# Side-chain changes in a nanobody designed against an ArsR family regulator

The target is an ArsR family transcriptional regulator from Thermofilum pendens.

Target sequence: MEPADRLKVLEEVFPESRKSIRVLSLFLSNPHESFTKYMVEKLAAVNKAGDVLERLTSLGILCLVDENPRAYRLNTDNVLVRKLLRLLEQL

Starting nanobody, numbered sequentially along the chain: QVQLVESGGGLVQAGGSLRLSCAASGFTVSSYYMAWYRQAPGKEREWVAAIFSSDGSTKYADSVKGRFTISRDNAKNTVYLQMNSLKPEDTAVYYCYVNVGRPYWGQGTQVTVSA

Predicted complex (target, then binder):
Amino acid sequence: MEPADRLKVLEEVFPESRKSIRVLSLFLSNPHESFTKYMVEKLAAVNKAGDVLERLTSLGILCLVDENPRAYRLNTDNVLVRKLLRLLEQL
Amino acid sequence: QVQLVESGGGLVQAGGSLRLSCAASGFTVSSYYMAWYRQAPGKEREWVAAIFSSDGSTKYADSVKGRFTISRDNAKNTVYLQMNSLKPEDTAVYYCYVNVGRPYWGQGTQVTVSA
């Protein structure tokens, strides 16, 4: 079962956070892929992902891997991210 | 306490080279994604280059690719930015970055490239 599937119930628990959960789920499901804002909006089916992307980057969950346009990847050097990936594998 | 100290900036003619250093304390550079950013007057801070801890892989903005090289010296707990073939548009304050629970930035070092 993909991490995105395991996190879908959280969209129902926290409907006010659906955008953030969808964006995070995209990266957790593709831990070695990079995405621009445009790609995130299309693949996670969300509008205006910019604020979420910058917040997740400020929290150290994502990191930049390109500029003009900015591209983001899951920060697999982050301890919380590694723990989340391990937890999701065990579910 | 996490601290980043940049050095090596200065005035250089176009086509010249500089090596920036980022001396880190309070964490081990070999354990974290680290990056260089830059900010020209009146512009937003932009990402330039990064190095990943896991395999040492590097990434570069298109504007500097082939001219800049990020590297690290784990024994000195220091990250470098080797800047070659410098252009006037590289003129900026350069900042070192790490996220260790939260974002940390150095104070920056000025690079000025004259025509």

All structures and effects on binding described here are computed, and none has been tested by experiment.

## 1. Candidate F52Y

F52Y, in CDR2, is predicted to be very harmful relative to the starting design. The binder's Phe52 rests against target Cys63, Val65 and Arg73, whereas the tyrosine variant cannot be placed reliably. The added hydroxyl may be hard to accommodate in this largely nonpolar contact, and Phe52 stays.

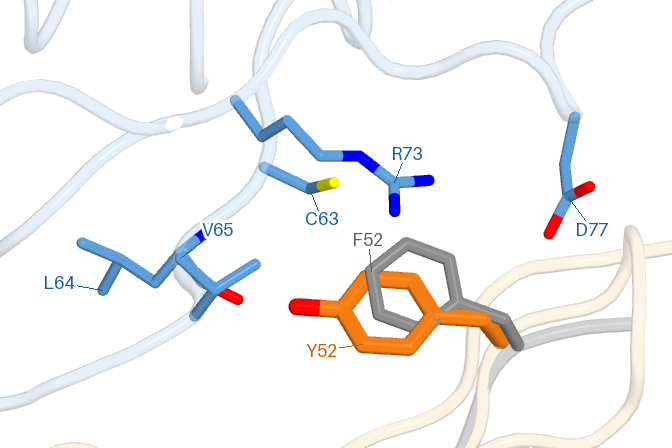
F52Y is overlaid on the earlier pose, with the old side chain gray, the new one orange, and target Cys63, Leu64, Val65, Arg73 and Asp77 blue. The close-ups each come from a single predicted structure, whose polar contacts are dashed; a bond that most other predictions lack is treated as absent in the text.

## 2. Candidate T58K

T58K is expected to enhance affinity, and this candidate becomes the best design so far. Neither threonine nor lysine at this CDR2 position keeps a consistent contact with the target, so the contacts do not explain the gain.

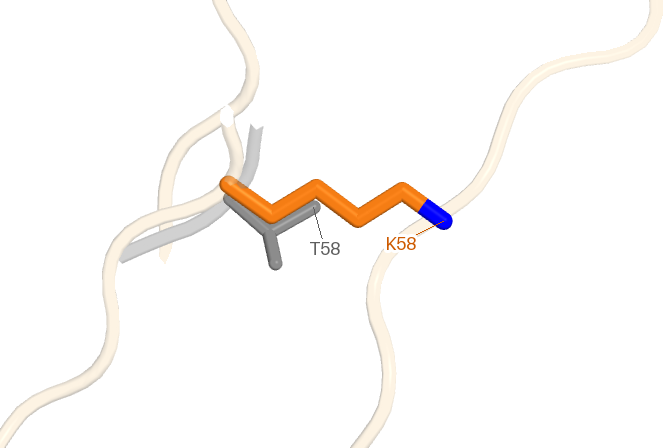
T58K is shown with no target residue near enough to draw.

## 3. Candidate S54R+K59R

S54R+K59R brings a large predicted loss and is dropped. In CDR2, Ser54 hydrogen-bonds to target Thr76 and Asp77, while the binder's Lys59 lies against target Val65, near the similarly charged Arg73. With both arginines, no dependable binding arrangement emerges. Lost serine bonds or a bulkier positive group beside Arg73 could be responsible, but the effects cannot be separated.

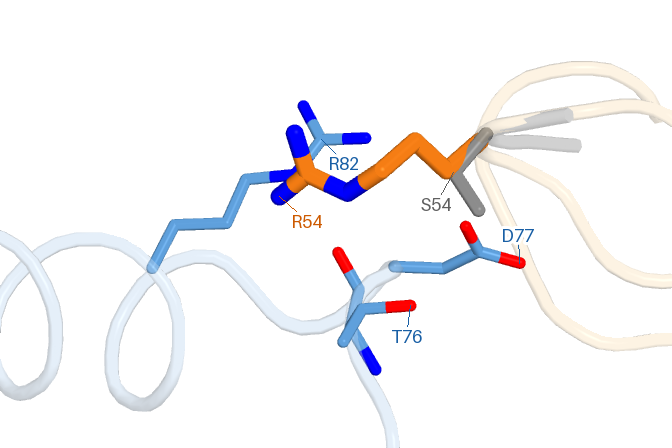
S54R is overlaid on the earlier pose beside target Thr76, Asp77 and Arg82.

## 4. Candidate S31D

S31D leaves predicted binding about the same, and the best design so far stands. Serine and aspartate at this CDR1 position both only graze target Asp77, which may be why the added negative charge matters little.

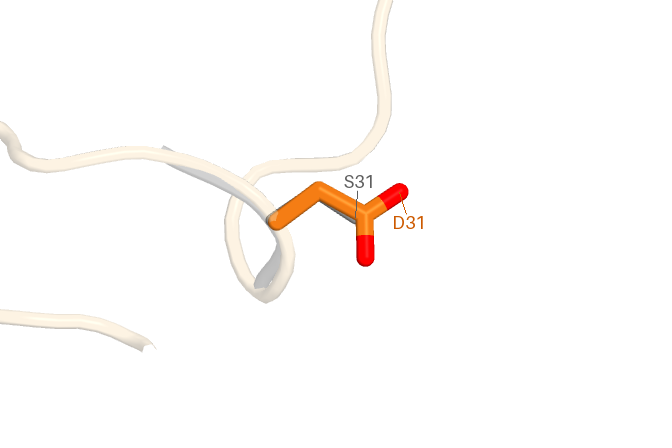
S31D is shown without target residues, as none lies close enough.

## 5. Candidate Y32R+S57F

Y32R+S57F comes out far behind in the prediction and is not kept. The binder's Tyr32, in CDR1, brushes target Asp77, and its Ser57, in CDR2, brushes target Arg73. Although arginine could in principle pair with Asp77, the variant has no well-defined position on the target. The faint original contacts do not show which change is responsible.

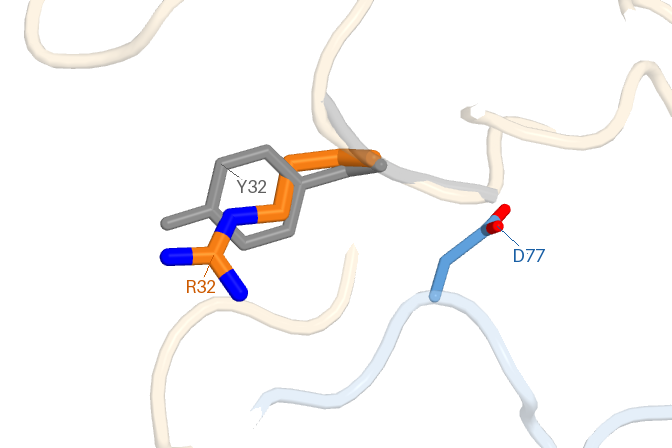
Y32R is superimposed on the earlier pose near target Asp77.

## 6. Candidate S31P+S54N

With S31P+S54N, predicted binding is much weaker, and both changes are discarded. The binder's Ser31 hardly reaches target Asp77, but its Ser54 hydrogen-bonds to both Thr76 and Asp77. The new complex is too uncertain for contacts to be assigned. Proline could restrict CDR1, or asparagine could disturb the bonds made by CDR2.

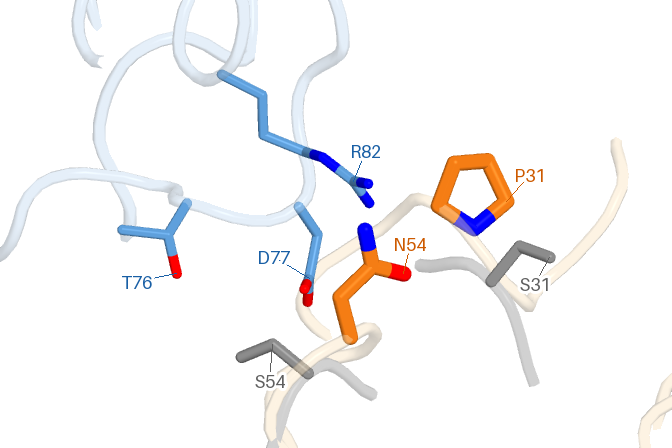
S54N and S31P appear with target Thr76, Asp77 and Arg82.

## 7. Candidate S54N

S54N alone is expected to reduce affinity sharply, so Ser54 stays. The serine's bonds to target Thr76 and Asp77 again give way to an uncertain complex, showing that the preceding loss does not require proline. Asparagine is also polar, but its amide may present donor and acceptor groups at unsuitable distances for this site.

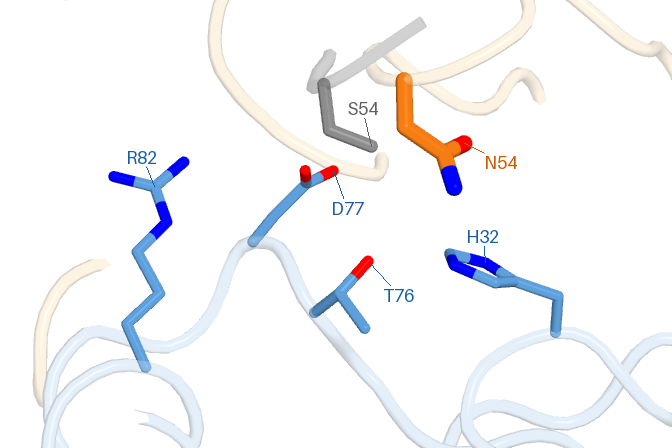
S54N appears with target His32, Thr76, Asp77 and Arg82.

## 8. Candidate R102Q

R102Q is predicted to be harmless but offers no gain and is not adopted. Both side chains at this CDR3 position only skim target Ser58, suggesting that the arginine's charge contributes little.

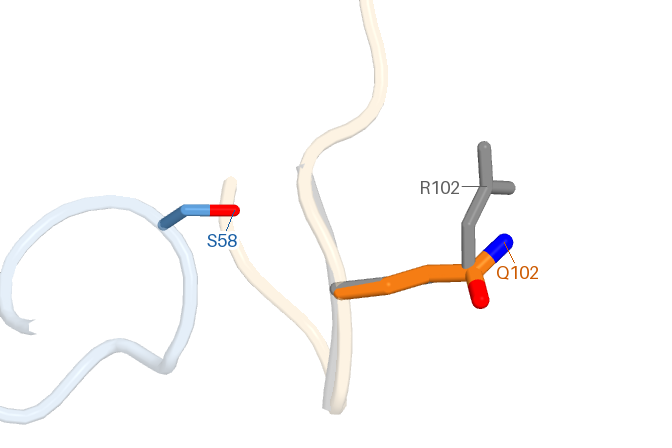
R102Q is shown beside target Ser58.

## 9. Candidate S31D+S53A

S31D+S53A comes out ahead in the prediction, and both changes are carried forward. Binder position 31 remains marginal to target Asp77. In CDR2, Ala53 gives up the serine's side-chain hydrogen bond to Asp77 but keeps the one from its backbone. The close approach of like charges between binder Lys59 and target Arg73 also disappears.

Since S31D alone is neutral, S53A probably supplies the gain, although the two could cooperate. A partly buried hydroxyl must shed water, and its bond here may not repay that cost.

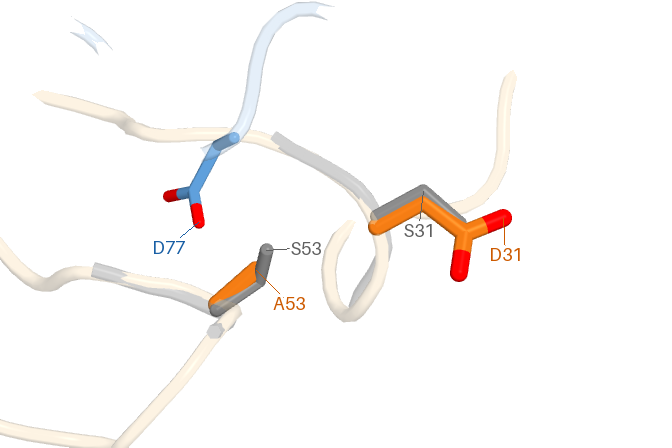
S53A and S31D are shown with target Asp77.

## 10. Candidate T28S+S54Q

T28S+S54Q yields a predicted gain and becomes the best design so far. Position 28, in CDR1, has no lasting target contact before or after. The binder's Gln54 retains the backbone hydrogen bond to target Asp77, loses the serine's side-chain bond, and now packs against target Arg82.

Glutamine is a methylene longer than asparagine and lacks arginine's positive charge, so it may reach Arg82 without repelling it. This makes S54Q the more plausible contributor, but no candidate isolates it.

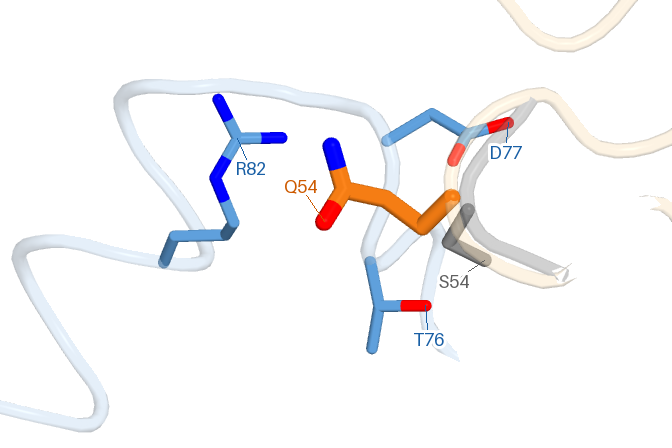
S54Q is shown with target Thr76, Asp77 and Arg82.

## 11. Candidate D55P

D55P is predicted to be strongly harmful and is rejected. Asp55, in CDR2, has only glancing contact with target Arg73, yet the proline variant finds no reliable fit. Proline removes a backbone NH and restricts torsion, which may distort the turn next to the residues holding target Asp77. Losing a negative charge near Arg73 could also matter.

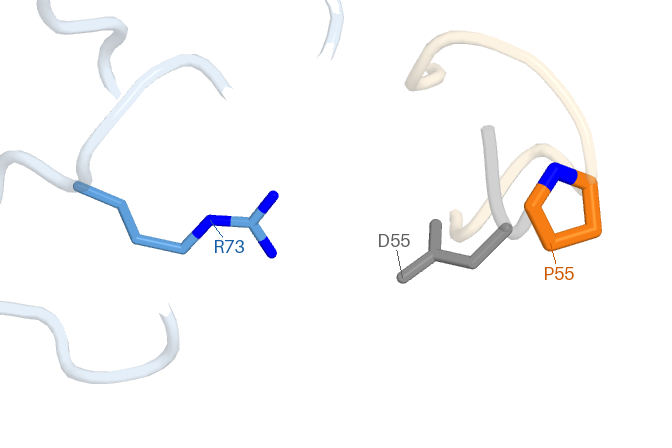
D55P is laid over the earlier pose near target Arg73.

## 12. Candidate Y32Q+R102V

Y32Q+R102V comes out level in the prediction and is not carried forward. Binder positions 32 and 102 still make only faint contact with target Asp77 and Ser58, respectively. The binder's Pro103 stops packing against Ser58 with no evident net cost, suggesting that this edge of the interface is forgiving.

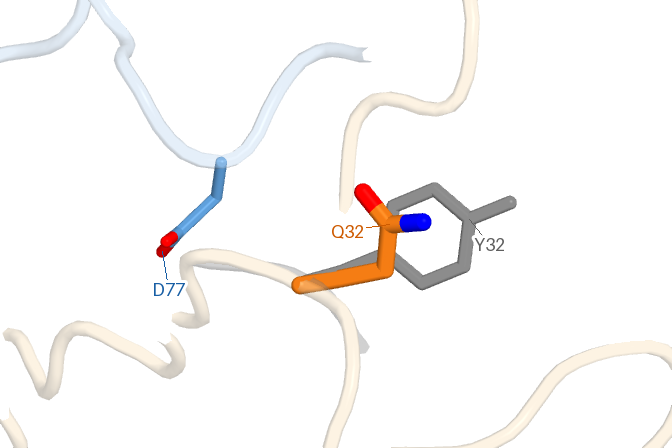
Y32Q appears beside target Asp77.

## 13. Candidate D55E+Y97F

For D55E+Y97F the predicted loss is large, and neither change is kept. The binder's Asp55 and Tyr97 (CDR3) scarcely meet target Arg73 and Thr57, respectively, and the variant's placement is uncertain. These contacts do not explain the result. Glutamate preserves the charge, so its extra length may upset the CDR2 turn, or the missing tyrosine hydroxyl may matter instead.

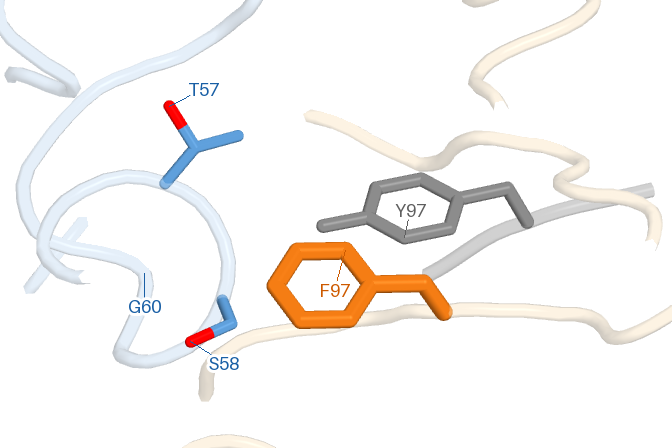
Y97F is shown with target Thr57, Ser58 and Gly60.

## 14. Candidate F52P+D55V

F52P+D55V is expected to reduce affinity greatly and is set aside. The binder loses the ring that covers target Cys63, Val65 and Arg73, together with the aspartate at the fringe of Arg73, and no trustworthy complex results. Both proline and branched valine could also reshape CDR2, so their shares of the loss are unknown.

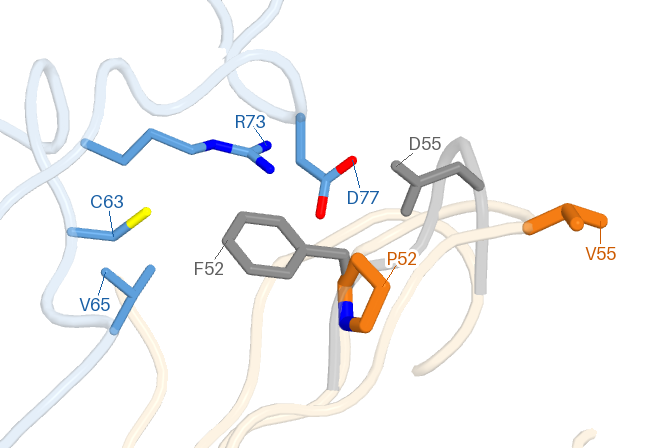
F52P and D55V are overlaid on the earlier pose with target Cys63, Val65, Arg73 and Asp77.

## 15. Candidate Y97W

Predicted binding is weaker with Y97W, so Tyr97 stays. Either ring makes only slight contact with target Thr57, but with tryptophan the binder's Asn99 loses its hydrogen bond to the Thr57 backbone. The larger ring may act indirectly by shifting CDR3.

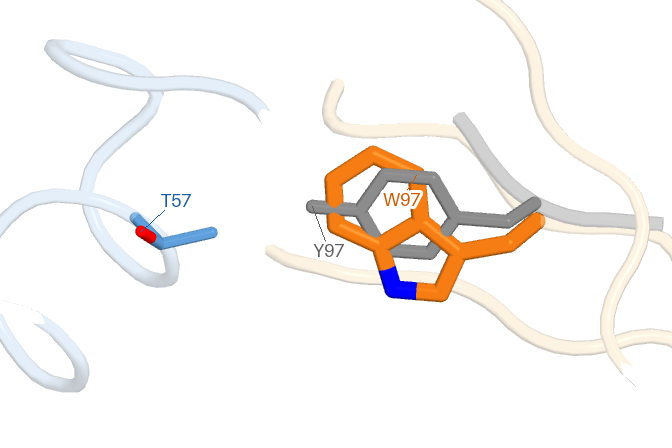
Y97W appears beside target Thr57.

## 16. Candidate F52Q+A53G

F52Q+A53G falls far behind in the prediction and is not adopted. The binder's Gln52 hydrogen-bonds to target Arg73, Asn75 and Asp77 and leans on Asp77, but the phenylalanine's packing against Cys63, Val65 and Arg73 is gone. Binder Gly53 keeps the backbone bond to Asp77 while losing the packing that Ala53 makes there in the best design so far. The new polar bonds apparently cannot replace the nonpolar contact, though glycine may also loosen the loop.

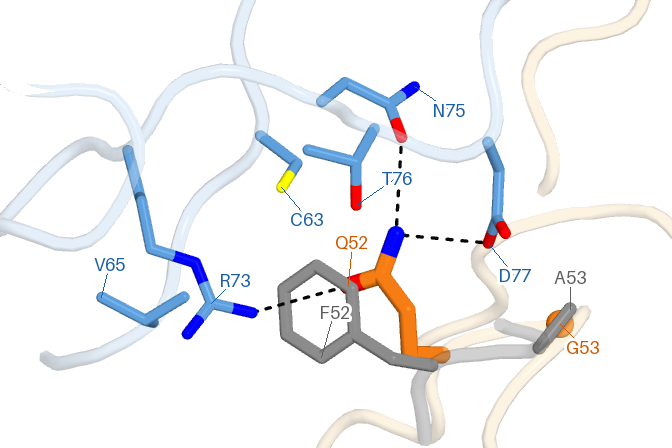
F52Q and A53G are shown with target Cys63, Val65, Arg73, Asn75, Thr76 and Asp77.

## Final design

The best design overall is candidate 10, which carries T28S+S31D+S53A+S54Q+T58K. Its modelled interface is confident, and its predicted binding is much stronger than that of the starting nanobody.

Final sequence: QVQLVESGGGLVQAGGSLRLSCAASGFSVSDYYMAWYRQAPGKEREWVAAIFAQDGSKKYADSVKGRFTISRDNAKNTVYLQMNSLKPEDTAVYYCYVNVGRPYWGQGTQVTVSA

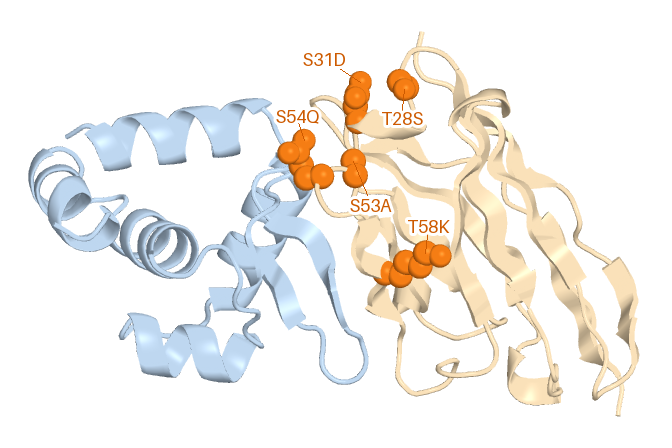
The whole final complex shows the target in pale blue, the binder in pale orange, and side chains that differ from the start as orange spheres.

## What the predictions favor

The predictions favor a binder that covers the target strand from Cys63 to Asp66 with aromatic side chains, here Tyr33, Tyr37, Trp47 and Phe52. Only position 52 among these is varied, and phenylalanine is preferred: candidates with tyrosine, proline or glutamine fare far worse, the latter two alongside other changes.

Target Asp77 is held by hydrogen bonds from the backbone of binder residues 33, 53 and 54. The favored side chains are a small, nonpolar alanine at 53 and a long, neutral glutamine at 54 that reaches target Arg82, each introduced as part of a pair. In CDR3, Asn99 bonds to the backbone of target Thr57 and Ser58, an arrangement best preserved with tyrosine at binder position 97. Lysine is favored over threonine at binder position 58 for no evident contact reason.

On the binder, the predictions argue against asparagine at 54, proline at 55 and tryptophan at 97, and against the pairs S54R+K59R and Y32R+S57F. Positions 31, 32 and 102 accept some substitutions, but sparse contact does not guarantee tolerance, since every candidate that replaces Asp55 shows a large predicted loss.